The target is an Rv3235 family protein from Saccharopolyspora.

Target sequence: MTAAIAAPQATPAPADPASTARPEPTDHGDQPAGRTSSALARYLGGPIVDVLLGRRPLSQVRPRITRPVQNLLNAPSFRGLVREPGLRLCSLHACAITPDHVEGCAVIGSDLRTRAVVLRWERSPHGWLCTFLCTV

Starting binder: NEEEKEKEEKELKKIAKKLQKKMKKAGVSSEERKAFAYIAEALIHLFEHDGMPYKDVKKDLKEEYEEAMEEAKKQ

A model of the two together, with the target as the first chain:
Amino acid sequence: MTAAIAAPQATPAPADPASTARPEPTDHGDQPAGRTSSALARYLGGPIVDVLLGRRPLSQVRPRITRPVQNLLNAPSFRGLVREPGLRLCSLHACAITPDHVEGCAVIGSDLRTRAVVLRWERSPHGWLCTFLCTV
Amino acid sequence: NEEEKEKEEKELKKIAKKLQKKMKKAGVSSEERKAFAYIAEALIHLFEHDGMPYKDVKKDLKEEYEEAMEEAKKQ
């Protein structure tokens, strides 16, 4: 089950699956060399993963996600995910790309299959917002 | 409570700055120091606006610092 989410409202970049083949991004110039943070993964990713696993109601993360991400998490395909036997988090990683941008990846497994979930957060004056969520 | 939160926010920023200075004195690379700064700023923002407890942010700042220092020693 592949679910793609529209980009944030400002500039909905088309999903460039193959073209975003990680063009060694120096797009903001200040990219750290792949350092992950378990604290960021836990605090930014954990609540959203809990929703994906059916352990947390979507309403509890609503202030931390954009409308497109909320719509994706409400979609029937994602709601069906929590019914898969053996559903669990296999790994969760996050990297601060810039002071305003965090990227992460969750690997979620079940007895049926394993899925990677790509996540992005943007800093806002009112907290971090998850602005992108896509399964691969 | 809001005055205490403002005091705690200032303390977290002070801690992050002090840790960055220690990293620089220890010869930690500018790339690694920049990565720490981004993580620290993100964690403090979580304290400020996302309800992360002061105690957890302080602990996580120190753990990130210790990990960076250990990596520098392996070089």

Every structure and every change in binding described here is a computed prediction, not a measurement.

If Y38P is applied to the starting binder, predicted binding drops sharply. Y38, in helix 2, lies against target A96, I97, T98 and P99. With proline there, the complex cannot be modelled reliably, so there are no new contacts to compare. Proline lacks the backbone NH that a helix uses for hydrogen bonding and probably distorts this one. The starting design remains the running best.

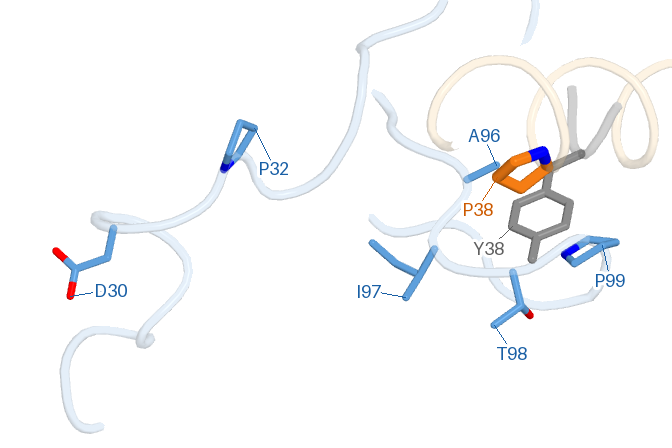
Y38P beside target A96, I97, T98 and P99, with the old side chain in gray, the new one in orange and target residues in blue. The close-ups each come from a single predicted structure, whose polar contacts are dashed; the text goes by what most predictions agree on, which may be fewer bonds.

L43Q, also in helix 2, is predicted to weaken binding and is dropped. Glutamine keeps leucine's contact with target L40 and adds a hydrogen bond to target S37, but binder I39 leaves L40 and binder H45 loses a hydrogen bond. A polar amide seems a poor match for this hydrophobic spot.

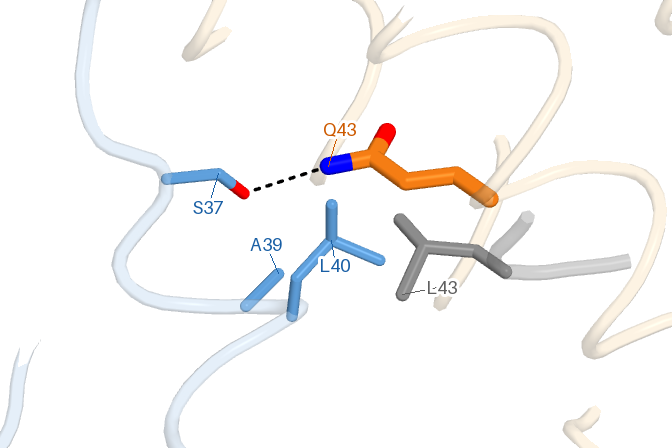
L43Q with target S37, A39 and L40.

The H45S variant is predicted to bind more readily than the running best and takes its place. Histidine at this helix 2 position touches target R123, G127 and W128, and hydrogen-bonds to R123 and the S124 backbone. Serine trades all that for a hydrogen bond to W128. A small polar group may simply fit more comfortably, even though it touches less.

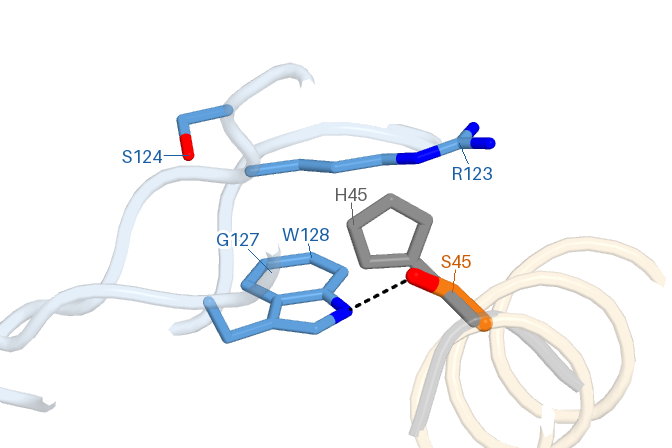
H45S with target R123, S124, G127 and W128.

If D60F is added in helix 3, binding is expected to go down, so aspartate stays. D60 touches target A39, forms a salt bridge with target R42 and hydrogen-bonds to target Y43. Phenylalanine keeps only the A39 contact, and new hydrogen bonds elsewhere do not appear to compensate. A bulky ring may be ill suited to this partly polar site.

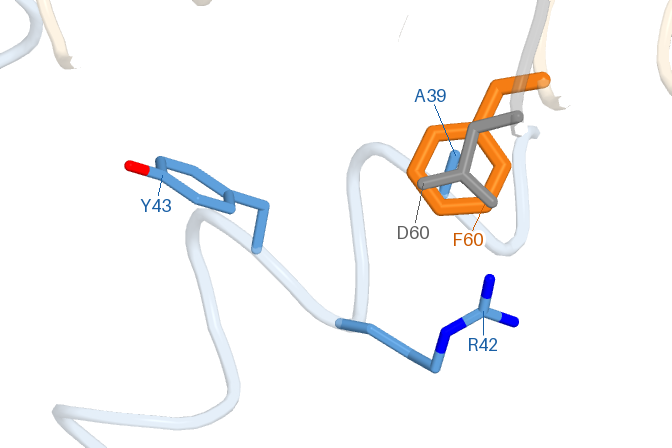
D60F with target A39, R42 and Y43.

E41L/L43F in helix 2 greatly weakens predicted binding, and neither substitution is kept. Leucine at 41 gives up a salt bridge to target R123 for contact with target P99, and binder S45 loses its hydrogen bond. Phenylalanine at 43 meets the same target residues as before: A39, L40 and Y43. Lost polar contacts or crowding by the ring could each be responsible.

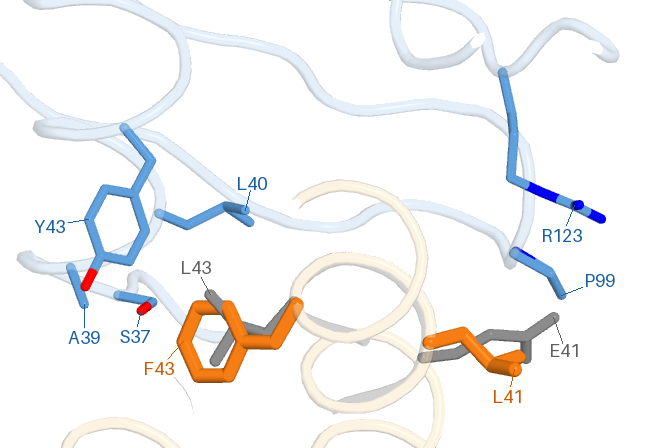
E41L/L43F with target A39, L40, Y43, P99 and R123.

The L46Y/A68W variant is modelled as binding far less readily than the running best and is discarded. In helix 2, tyrosine keeps leucine's contacts with target Y43, L44 and W128 and adds hydrogen bonds to the target's R64 and Y43 backbone. In helix 3, tryptophan rests on target R35, which alanine only grazed. Meanwhile, binder Y38 loses target A96 and binder S45 loses its hydrogen bond. The added bulk may shift the binder, though neither substitution can be singled out.

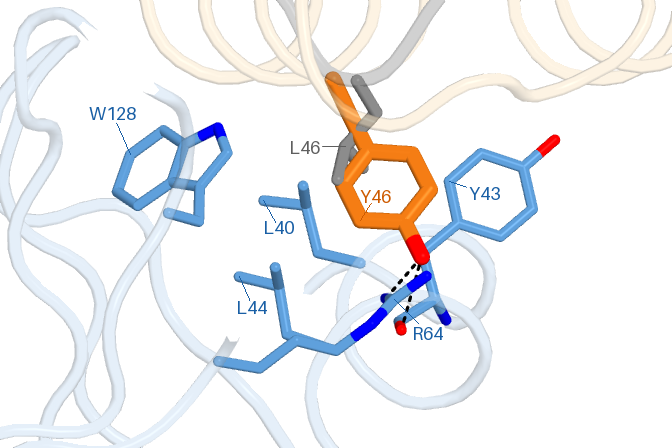
L46Y with target Y43, L44, R64 and W128.

If A42L is made in helix 2, predicted binding falls steeply, and the running best is unchanged. Alanine sits against target L40 and W128, and leucine reaches target V102 as well. However, binder I39 and L43 both lose L40, and binder Y38 loses target A96. Leucine is probably too long for the space and props the surfaces apart.

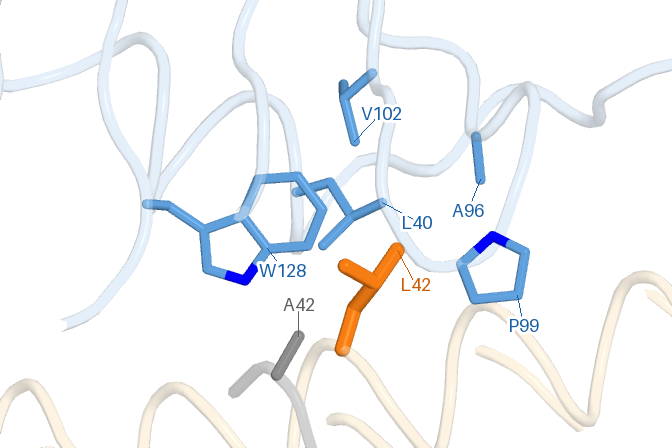
A42L with target L40, A96, V102 and W128.

D60Y in helix 3 is computed to weaken binding and is not retained. Tyrosine touches target A39 and R42, replacing the salt bridge to R42 with a hydrogen bond and losing target Y43. Even with a polar tip, an aromatic ring seems to fit poorly here.

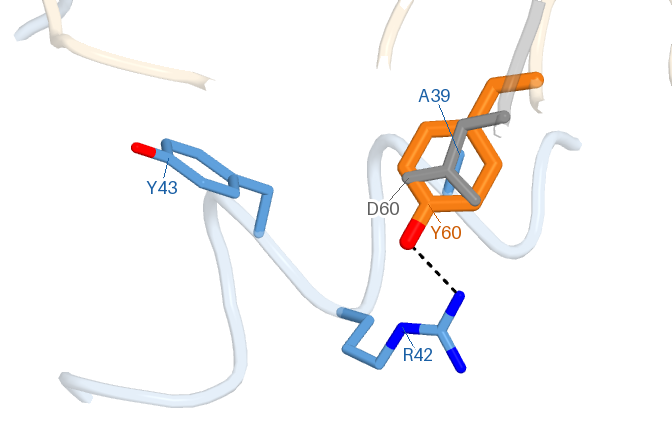
D60Y with target A39, R42 and Y43.

The H49Y variant is predicted to bind more readily than the running best, so this substitution joins H45S. The helix 2 side chain moves from target H126 and G127 to target R123 and P125. A broad aromatic face can lie well against arginine and proline, which may outweigh the loss of binder E41's salt bridge to R123.

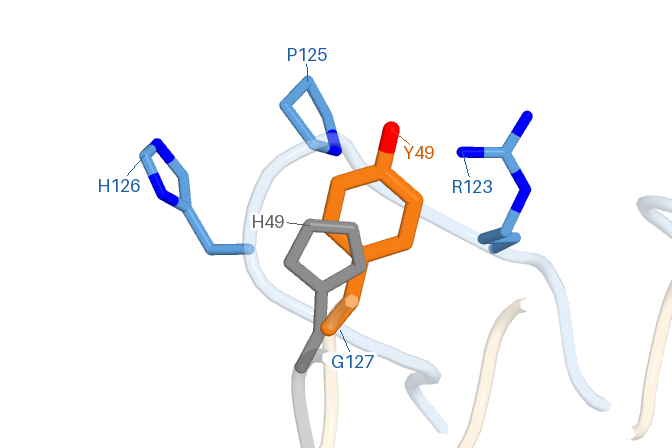
H49Y with target R123, P125, H126 and G127.

If A42V is added, predicted binding goes up, and the variant becomes the running best. Valine retains target L40 and W128 and gains target P99 and V102, although binder Y49 slips off target P125. Shorter than leucine, it appears to fill this hydrophobic space without pushing its neighbors off L40.

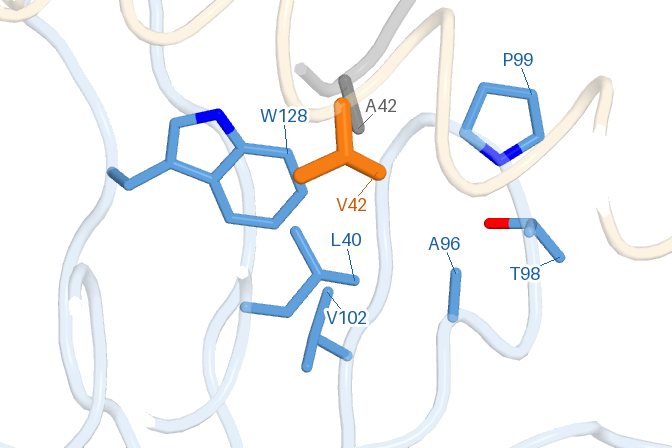
A42V with target L40, P99, V102 and W128.

E31D/K74L leaves predicted binding about where it is and is not carried forward. In helix 2, E31 only brushes target A33, and aspartate makes no lasting contact. Position 74, in helix 3, has no stable target partner as either lysine or leucine. Both probably lie too far from the interface to matter much.

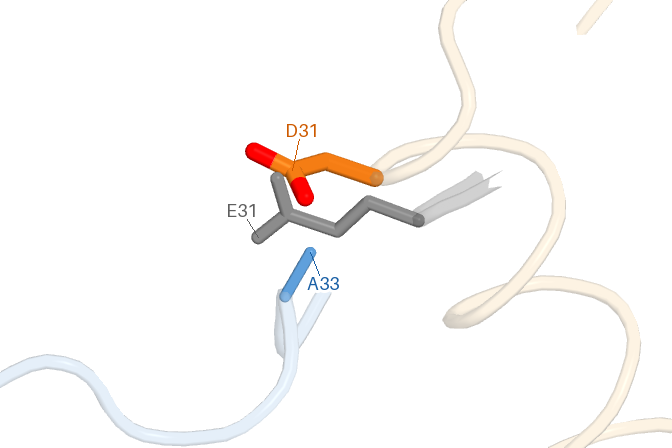
E31D with target A33.

The S45D variant is expected to bind less readily than the running best, so serine stays. Aspartate preserves the hydrogen bond to target W128 and adds a salt bridge to target R123, but binder A35 loses target R35 and binder D50 no longer rests against W128. Together with H45S, this suggests that the site prefers a small, uncharged side chain.

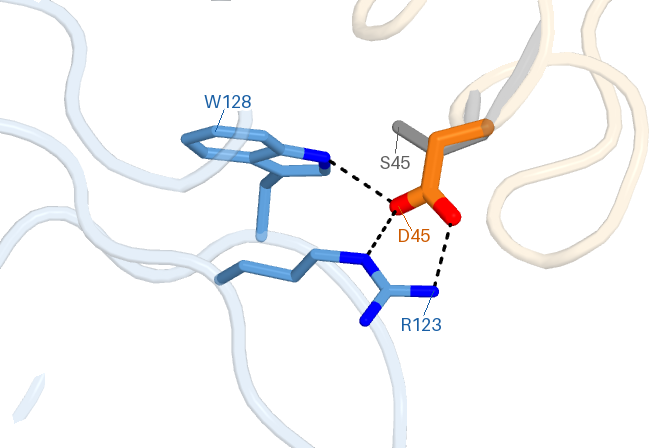
S45D with target R123 and W128.

If Y38T/L46F is applied to helix 2, predicted binding rises, and both substitutions enter the running best. Threonine keeps target T98 and P99 while exchanging target I97 for A96. L46 by now touches only target W128, whereas phenylalanine also reaches target L40, Y43 and L44. Binder Y49 gains a hydrogen bond to target R123, while binder D60 loses its bond to target Y43. Fuller hydrophobic packing is a plausible explanation, but the credit belongs to the pair.

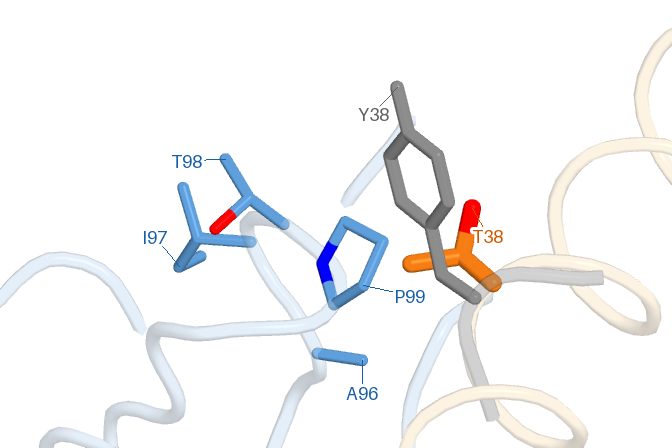
Y38T with target A96, I97, T98 and P99.

V42A/F46L, which restores two starting residues, is predicted to weaken binding. Alanine loses target V102, and leucine loses target L40 and L44. The smaller side chains probably leave the hydrophobic patch underfilled, though their separate costs are unknown. V42 and F46 stay.

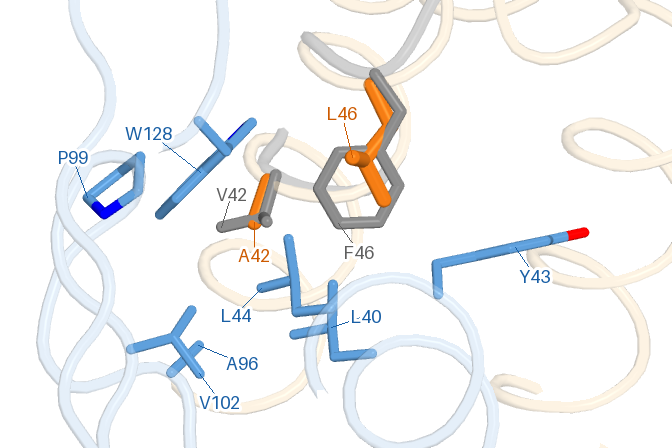
V42A/F46L with target L40, L44, V102 and W128.

The E41A variant is modelled as binding about as readily as the running best and is not adopted. Glutamate and alanine both touch target P99, and binder E32 picks up a salt bridge to target R35. E41's own salt bridge is already gone in the running best, so its charge likely contributes little at this stage.

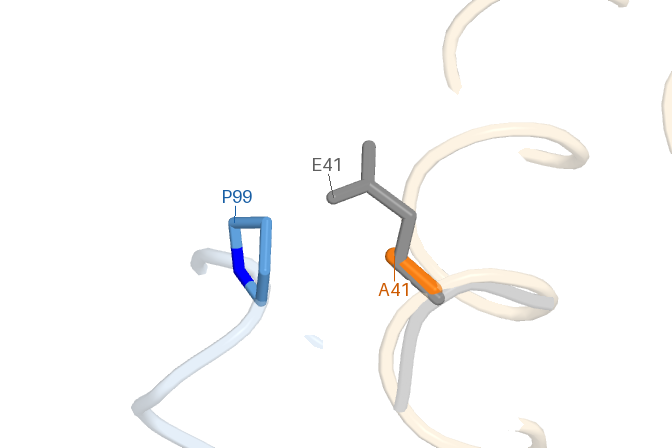
E41A with target P99.

If I39K/D50E is introduced in helix 2, predicted binding goes down sharply, and the pair is rejected. Lysine leaves isoleucine's partners, target S37 and L40, and hydrogen-bonds to the target backbone at G34 and T36. Glutamate keeps aspartate's bond to the target W128 backbone but loses the bond to target Y43 and the surrounding packing. Either a charge at a hydrophobic position or an overlong acid could account for the drop.

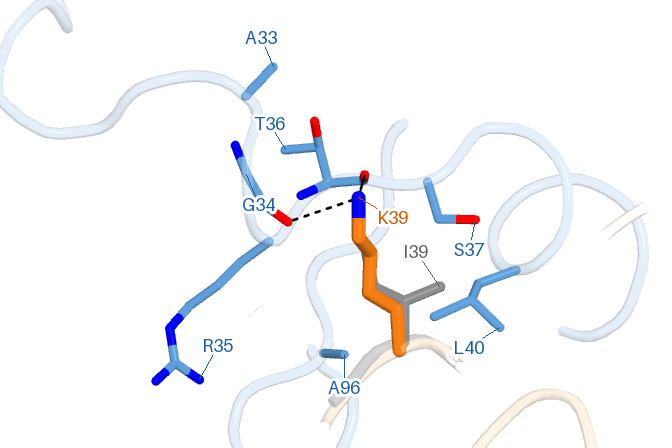
I39K with target G34, R35, T36, S37 and L40.

D60M in helix 3 leaves predicted binding roughly unchanged, and D60 is retained. Methionine keeps the contact with target A39 but loses the salt bridge to target R42, while binder E67 gains a hydrogen bond to the target S38 backbone. The salt bridge thus looks dispensable here. A flexible chain may fit where rings do not, although the rings were tried while D60 still bonded to target Y43.

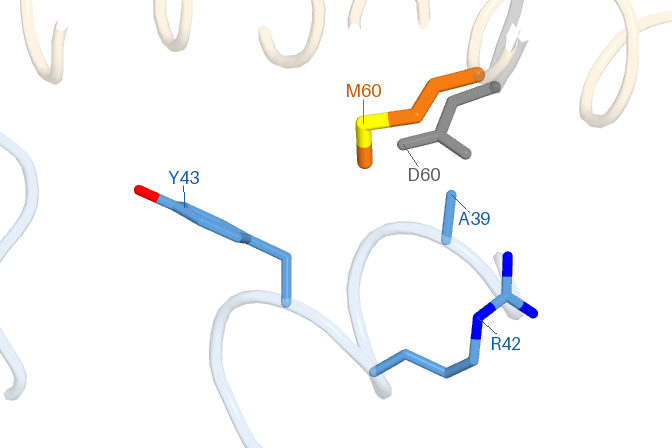
D60M with target A39, R42 and Y43.

The best design overall carries Y38T/A42V/H45S/L46F/H49Y. It is predicted to bind far better than the starting design, and its interface is modelled with confidence.

Final binder: NEEEKEKEEKELKKIAKKLQKKMKKAGVSSEERKAFATIAEVLISFFEYDGMPYKDVKKDLKEEYEEAMEEAKKQ

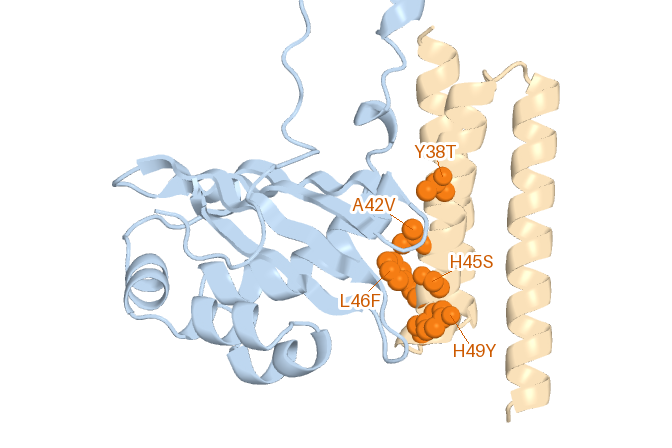
The final complex, with the target in pale blue, the binder in pale orange and the Y38T/A42V/H45S/L46F/H49Y side chains as orange spheres.

For this target, the predictions favor a helix that lays well-sized hydrophobic side chains over the patch around target L40 and W128. Binder I39, V42, L43 and F46 form that core, with T38 alongside on target A96, T98 and P99, although T38 and F46 show their benefit only in combined substitutions. Beside the core, they favor a small, neutral serine at 45 and a tyrosine at 49 against target R123 and P125, while the short acid D50 links target Y43 and W128. Binder positions 41 and 60 are more forgiving, accepting alanine and methionine respectively.

The predictions argue against proline at binder position 38, leucine at 42, glutamine at 43, histidine or aspartate at 45, and aromatic rings at 60. E41L/L43F, L46Y/A68W and I39K/D50E are disfavored as pairs. An extra hydrogen bond or salt bridge is no guarantee of stronger predicted binding, and a side chain's fit among its neighbors appears to matter more.